Redesigning a minibinder against IrtA

The surface that the binder covered on IrtA, a bacterial iron import ATP-binding/permease protein, was made mostly of strands and loops, rich in aromatic side chains and arginines.

The target sequence was: MRGLGAKDHALTVVDKKVLAPHFVQVRMTSPTLLHDLDTGPAAWLRFWFPGEGSHEYQRGYTITHPDRSTGEFNVNFVLHEPAGPGSAWAKRARPGDTVQAMIYGSTTFEVPDQPATGYLLIGDSASIPAIASIIEALPSGAHIECYLEEHNPADHEIPLPEHPGATVYWVPRQGPGSLAAAIPARDYGGWYAWVAPESGSLKALRPRLRNEFGFTKATSYIQAYWVEGKTMGTRRGLGESSD

The starting design, a helical minibinder of 65 residues, was: GVEDMTREEQLKELREIIAILRKDPGLPYEMVREEFERFLALIDMSGNDDPDDLEVIREVLGLPG

Structure prediction before any mutation:
């Protein structure tokens, strides 16, 4: 594995608008990004935000609505308290502000050549931009079941795309097992799973997905999108045993 | 930097980092830029081809945020 995608892209804020309480959309532009990035569904960037000290901290964010003619695209931010580096930056962001990002590690969802029997989409407000882009890309005949963990009652106000085959279920988080418990037990043979919730919820989900439902690396994408309790906090260096 | 180390030293440091990452899935979110770039250099230069280590590396580097 090489770090060749570690090239910086300078991104400039064009506009910011509120889509829901604690959920903002920042439109950005770059002269270089969209020439280099695969902008399929769930494409994301590794941002380098200012944080504690003079350090830059990485956070990944999904891009949506790319416009190759202008170099513009949207990035959606969950605003939370206490804020992490990305949330804190997005709160302060104004037109003309800049931020650096890398393409390195970015992946996209590929619509399968062979239609899946169904699509199991699992996430929360942090992965809604990715899930929304996947829903929009799937053919109208696709059967989609989407489970979204609610971390904030206002999460329900986040706009979601309409799709004739999609049903969206909101699952209140009462603990790290709540999301996993909500997924119906059934035969998922022929299904594809795209799963990107909070890390603790994923820990509870993974045994069900792999062992009970039989999803494999070939039939799923499974990745934690964030870790609850991570804030703009104490820096931990590689090799440290505690915070 | 990393280019001044022997391959044995590079592998040793990389394996130490991987061991820490296995224990703490939140740590990648707290790596500062210099640490992330060092991690990438170690991956590239050490020649580590252990499948279990590569799996950890892919999972960590594919973590959006």
């Amino acid at each position: 594995m090489r770090g060749l995608g570690a090239k910086d892209h300078a991104l400039t804020v064009v506009d910011k608008k509120v889509l829901a309480p604690h959920f903002v959309q920042v439109r950005m532009t770059s002269p270089t990004l969209l020439h280099d990035l695969d902008t399929g569904p769930a494409a994301w960037l590794r941002f380098w935000f200012p944080g504690e000290g003079s350090h830059e901290y990485q956070r990944g964010y999904t891009i949506t609505h790319p416009d190759r003619s202008t170099g513009e695209f949207n990035v959606n931010f969950v605003l939370h308290e206490p804020a992490g580096p990305g949330s804190a930056w997005a709160k302060r962001a104004r037109p003309g502000d800049t931020v650096q990002a890398m393409i390195y590690g970015s992946t996209t969802f590929e619509v399968p050549d062979q239609p899946a029997t169904g699509y199991l989409l699992i996430g929360d407000s942090a992965s809604i931009p990715a899930i929304a882009s996947i829903i929009e890309a799937l053919p109208s005949g696709a059967h989609i079941e989407c489970y979204l963990e609610e971390h904030n009652p206002a999460d329900h106000e986040i706009p979601l795309p309409e799709h004739p085959g999609a049903t969206v279920y909101w699952v209140p988080r009462q603990g790290p097992g709540s999301l996993a418990a909500a997924i119906p037990a059934r035969d998922y043979g022929g299904w594809y799973a795209w799963v990107a919730p909070e890390s603790g919820s994923l820990k509870a989900l993974r045994p069900r997905l792999r062992n009970e439902f039989g999803f494999t690396k070939a039939t799923s994408y499974i990745q934690a999108y964030w870790v609850e309790g991570k804030t703009m906090g104490t820096r931990r260096g590689l090799g440290e045993s505690s915070d | 930097g990393v280019e001044d180390m022997t391959r044995e030293e590079q592998l040793k440091e990389l394996r130490e980092i991987i061991a820490i990452l296995r224990k703490d899935p939140g740590l990648p979110y707290e790596m500062v830029r210099e640490e992330f770039e060092r991690f990438l250099a170690l991956i590239d230069m050490s020649g580590n081809d252990d499948p279990d280590d590569l799996e950890v590396i892919r999972e960590v580097l594919g973590l959006p945020g």

Every structure and every verdict on binding here was computed, not measured. Each candidate was built on the best design so far, the working design, and compared with it. Substitutions were carried forward only when the candidate improved on that design.

1. The first candidate was E59R, in helix 4, where the glutamate formed a salt bridge with target R206 and a backbone hydrogen bond to target Q223. The predicted interface was far worse than that of the starting design. The variant could not be placed reliably on the target, perhaps because its new positive charge was repelled by R206.

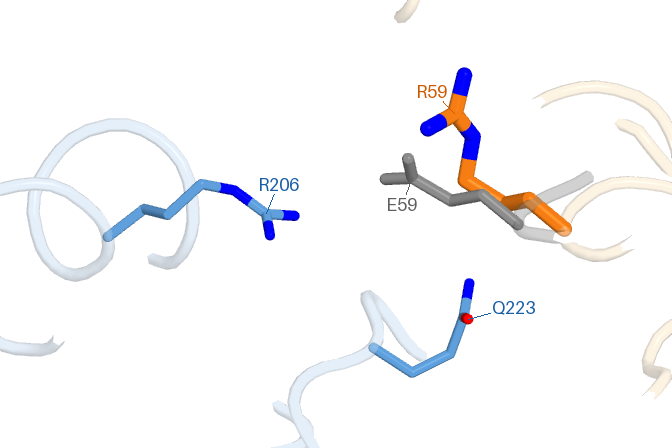
E59R is laid onto the earlier design's pose, with the old side chain gray, the new one orange, and target R206 and Q223 blue. Dashes in these pictures mark polar contacts in a single prediction; some don't hold up in repeat predictions, and the text doesn't count them.

2. D24Y and L61M came together. The loop aspartate paired with target R236, while the helix 4 leucine lay against target Y104 and made a backbone hydrogen bond to target R46. The computed effect on binding was strongly unfavorable, and again no dependable pose emerged. Giving up the salt bridge may have contributed, but neither substitution was tested alone.

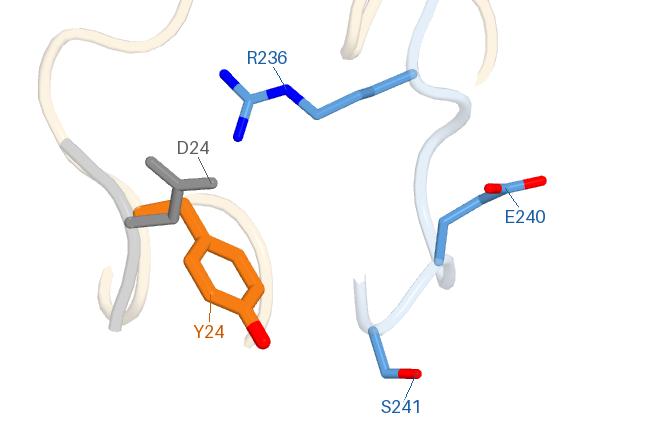
D24Y is laid onto the earlier design's pose, beside target R236, E240 and S241.

3. V32T changed a loop valine that rested on target H55, Y57 and R235. According to the model, it likely enhanced binding, and it entered the working design. Threonine kept the H55 and R235 contacts, while binder D24 gained a salt bridge to target K230 and binder E30 a backbone hydrogen bond with target R236. A similarly shaped but more polar side chain may have suited these partly polar neighbors.

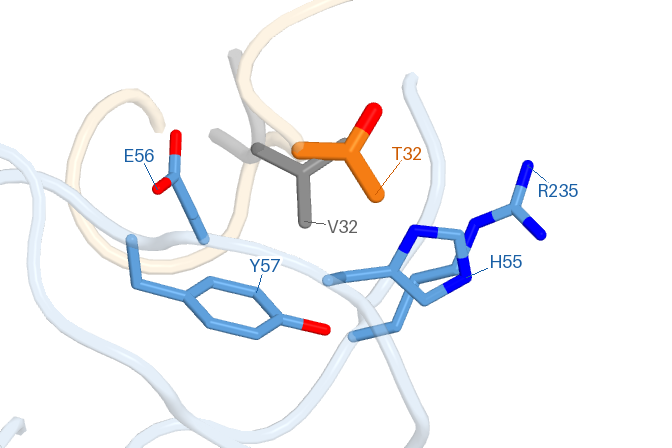
V32T is shown with target H55, E56, Y57 and R235.

4. G62S added a side chain in helix 4, where glycine only grazed target W44, G105, Y221, Q223 and A224. This variant was predicted to bind about as tightly as the working design. Serine touched Q223 and made a backbone hydrogen bond to it, but losses elsewhere, including binder E55's salt bridge to target K217, may have offset that.

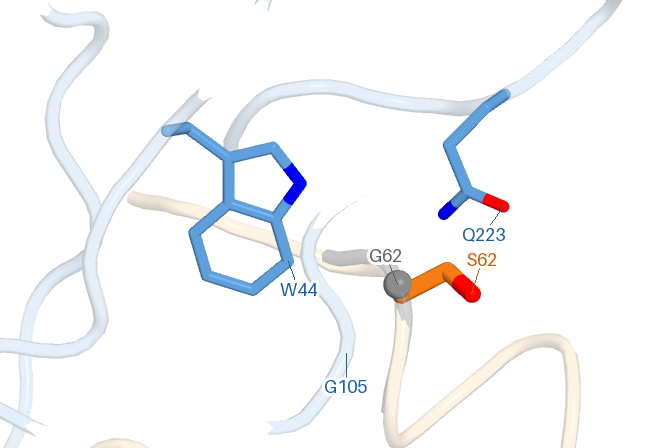
G62S is shown with target W44, G105 and Q223.

5. Next came R33K with V56F. The helix 3 arginine formed salt bridges with target D8 and E56 and leaned on target W48, whereas binder V56 had no lasting target contact. The modelled interface came out worse. Lysine kept D8 and W48 but lost the E56 salt bridge, and phenylalanine found no steady partner. Arginine's broader charged group probably spanned the two acids better, although V56F could have shared the blame.

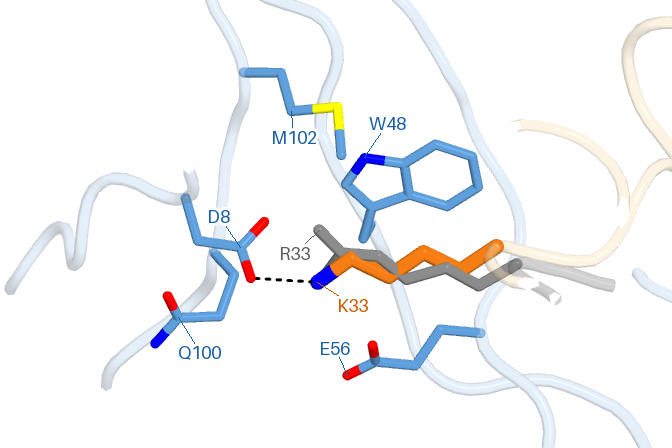
R33K is shown with target D8, W48, E56, Q100 and M102.

6. P28A replaced a helix 2 proline that just brushed target Q58. The predicted effect on binding was essentially nil. Alanine gained a backbone hydrogen bond to Q58, possibly cancelled by the loss of binder D24's salt bridge with target R236.

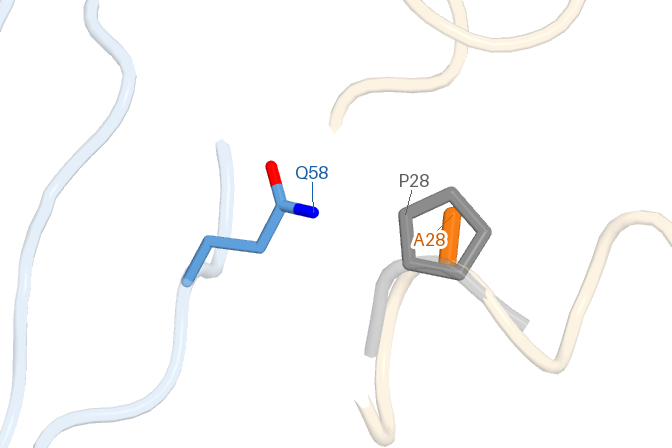
P28A is shown with target Q58.

7. This candidate combined D24E and L40K. The aspartate paired with target K230 and R236, and the helix 3 leucine sat against target Y104. From what the model said, the pair likely had little effect on binding. Glutamate lost both salt bridges, while lysine still reached Y104, presumably through its hydrocarbon stem. Those bridges therefore seemed dispensable, at least in this combination.

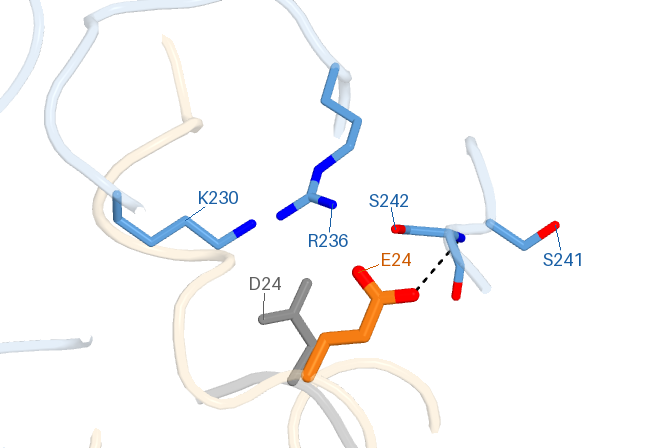
D24E is shown with target K230, R236, S241 and S242.

8. I20F enlarged a helix 1 residue that scarcely reached target L238. The variant was expected to bind about as tightly as the working design. The ring made no persistent contact, suggesting that this position lay outside the useful interface.

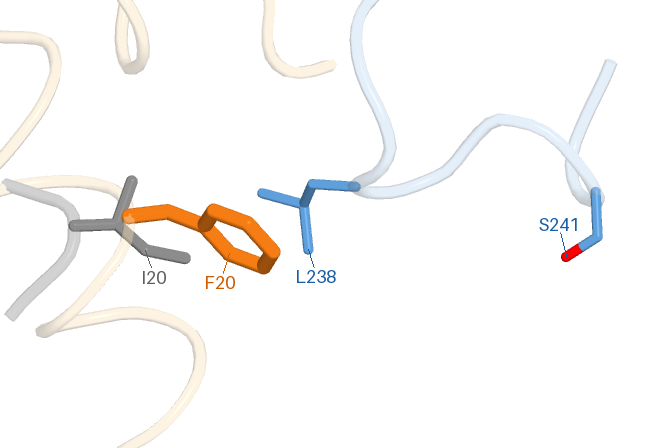
I20F is shown with target L238 and S241.

9. P64R altered the binder's tail, where proline nestled against target W44, G60 and Y225 and shared a backbone hydrogen bond with G60. The predicted interface was better, and the substitution was kept. Arginine retained all three neighbors, moved the backbone bond to Y225 and added another hydrogen bond to it. Binder Y29 also gained contacts with target V227 and T231. The likely advantage was a long side chain able to both pack and hydrogen-bond.

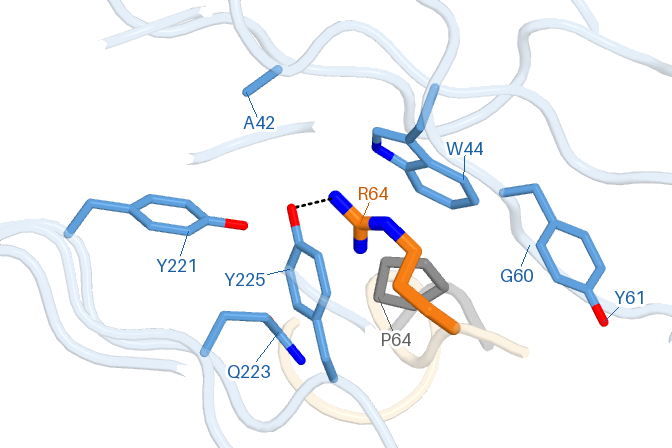
P64R is shown with target residues including W44, G60 and Y225.

10. Y29E was paired with G65S. The helix 2 tyrosine lay across target R59, V227, K230 and T231, and the terminal glycine shared a backbone hydrogen bond with target G60. The computed effect was roughly neutral. Glutamate held only R59, while serine added contacts with target R59 and Y61. Either serine's gains or an acid's fit to this basic patch may have made up for the ring.

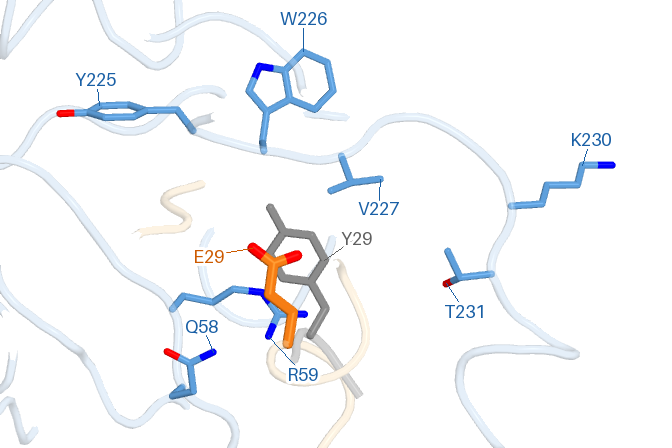
Y29E is shown with target residues including R59, V227, K230 and T231.

11. P28V and L40I changed the proline that skimmed target Q58 and the leucine on target Y104. The model indicated that they likely enhanced binding, and both were adopted. Their own contacts hardly changed, but binder F36 now reached target M102 and binder D44 hydrogen-bonded to Y104. Helix 3 may have settled more snugly, though neither substitution could claim sole credit.

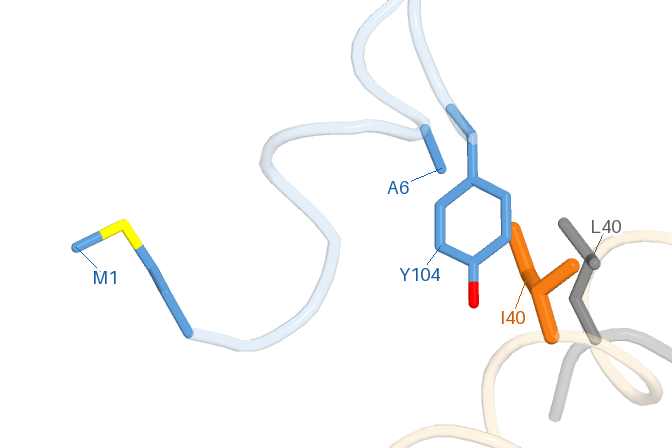
L40I is shown with target M1, A6 and Y104.

12. G62A returned to the glycine in glancing contact with target W44, Q223 and A224. The variant was predicted to bind more tightly and became the working design. Alanine itself still touched only lightly. Binder Y29 regained hydrogen bonds to target R59 and V227, while binder E59 lost its bonds to target R206 and Q223. Alanine may have steadied helix 4, since it favors helices more than glycine or serine does.

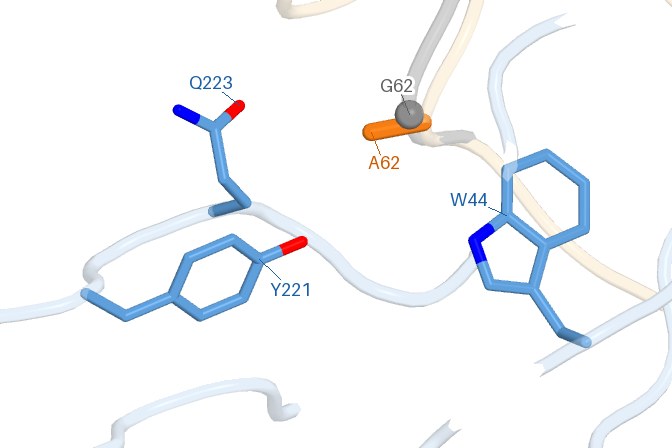
G62A is shown with target W44, Y221 and Q223.

13. E59Y replaced a glutamate that by now hardly met target R206 and Q223. The modelled interface was about equal to that of the working design. Tyrosine rested on target A224, so an acid seemed unnecessary at this stage. The earlier trouble with arginine may have reflected its positive charge, or a design more reliant on the salt bridge.

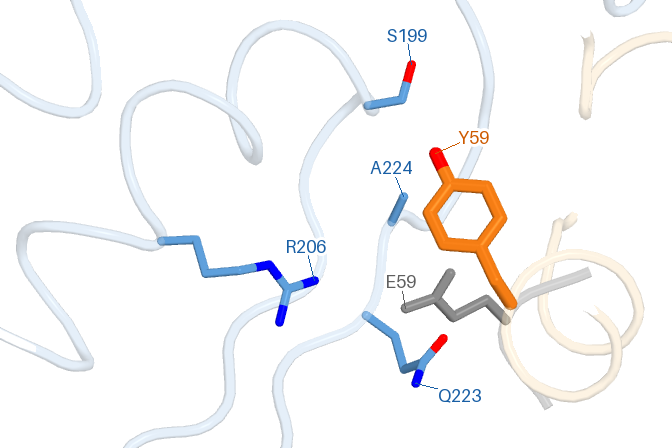
E59Y is shown with target S199, R206, Q223 and A224.

14. I40V trimmed a carbon from the isoleucine lying on target M102 and Y104. The predicted effect was unfavorable. Valine traded M102 for target M1, binder D44 lost its hold on Y104, and binder E37 left target W48. The shorter side chain probably seated helix 3 less well.

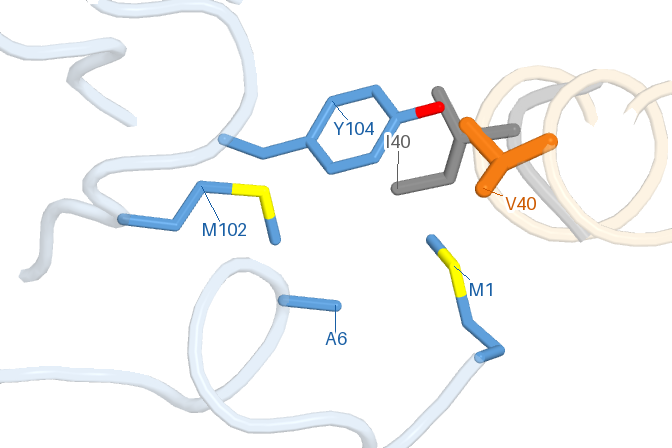
I40V is shown with target M1, A6, M102 and Y104.

15. V28F put a ring where valine lightly touched target Q58. According to the model, it likely diminished binding. Phenylalanine pressed against Q58 and made a backbone hydrogen bond to it, but binder Y29, R33 and E37 lost packing against target T231, E56 and W48, respectively. The added bulk may have displaced more valuable contacts.

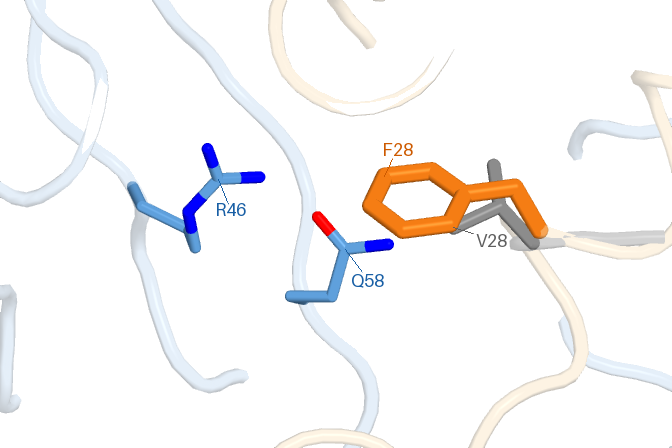
V28F is shown with target R46 and Q58.

16. Y29Q replaced the tyrosine spanning target R59, V227, K230 and T231. This variant was expected to bind less tightly than the working design. Like glutamate earlier, glutamine kept only R59. With neither a negative charge nor an accompanying G65S, it apparently had nothing to compensate for the missing ring.

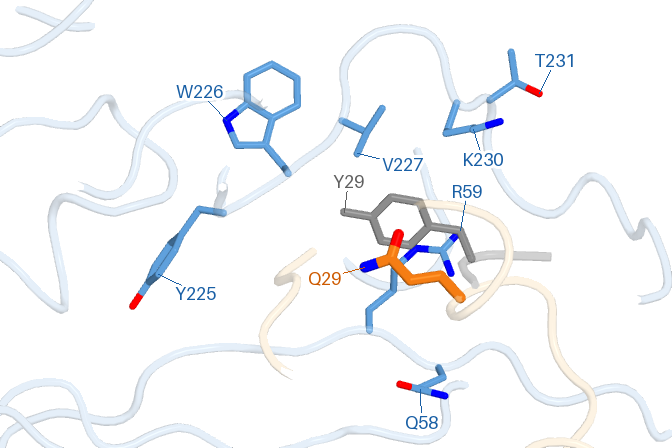
Y29Q is shown with target residues including R59, V227, K230 and T231.

17. E35S changed a helix 3 glutamate paired with target R235. The predicted interface was about the same. Serine gave up the salt bridge and touched target E240, while binder L27 picked up target L238. The bridge probably contributed little, or was easily compensated.

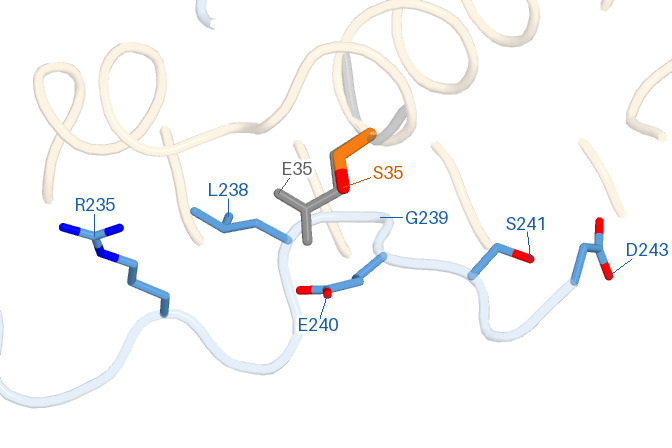
E35S is shown with target residues including R235, L238 and E240.

18. M31L came with R64A. The loop methionine grazed target E56 and Y57, while the arginine lay against target W44, G60 and Y225. The computed effect was strongly unfavorable. Leucine reached target L238, but neighboring binder T32 lost target H55 and Y57. Alanine made backbone hydrogen bonds yet no longer packed against W44 or Y225. Losing that packing was a plausible cause, although M31L could not be ruled out.

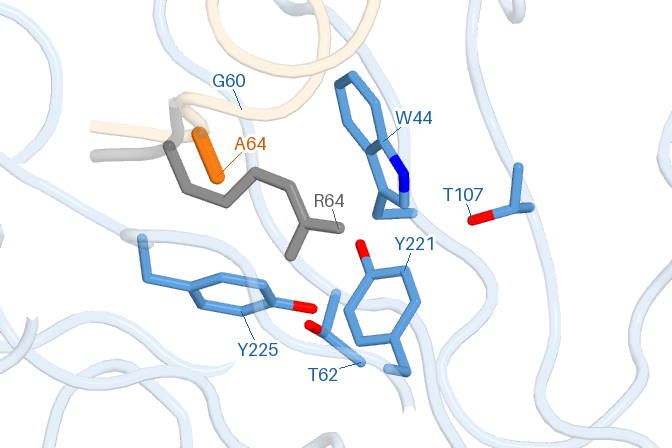
R64A is shown with target residues including W44, G60 and Y225.

The best design overall was candidate 12, which carried P28V, V32T, L40I, G62A and P64R. Its interface was confidently modelled and predicted to be far better than that of the start.

Its sequence was: GVEDMTREEQLKELREIIAILRKDPGLVYEMTREEFERFIALIDMSGNDDPDDLEVIREVLALRG

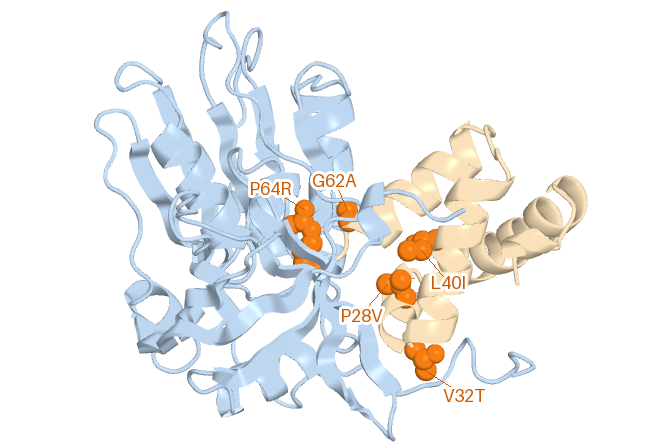
The final complex is shown with the target pale blue, the binder pale orange, and side chains that differ from the start as orange spheres.

So what did this target want from a binder? Along helix 3, the predictions favored arginine at 33 to span target D8 and E56, and isoleucine over valine at 40, against target M102 and Y104. They favored tyrosine at 29 across target R59 and the loop around V227, and arginine at 64 against target W44 and Y225. Small residues helped too: polar threonine at 32 and helix-forming alanine at 62. Binder E30 and F36 made broad contacts but were never varied.

The predictions argued against arginine at 59 near target R206, a bulky ring at 28 and glutamine at 29. With less certainty, because they came in pairs, they also disfavored shortening either key arginine, or combining D24Y with L61M. The salt bridges from binder positions 24 and 35 appeared negotiable. Above all, a new local contact was no guarantee of better predicted binding when it cost contacts elsewhere.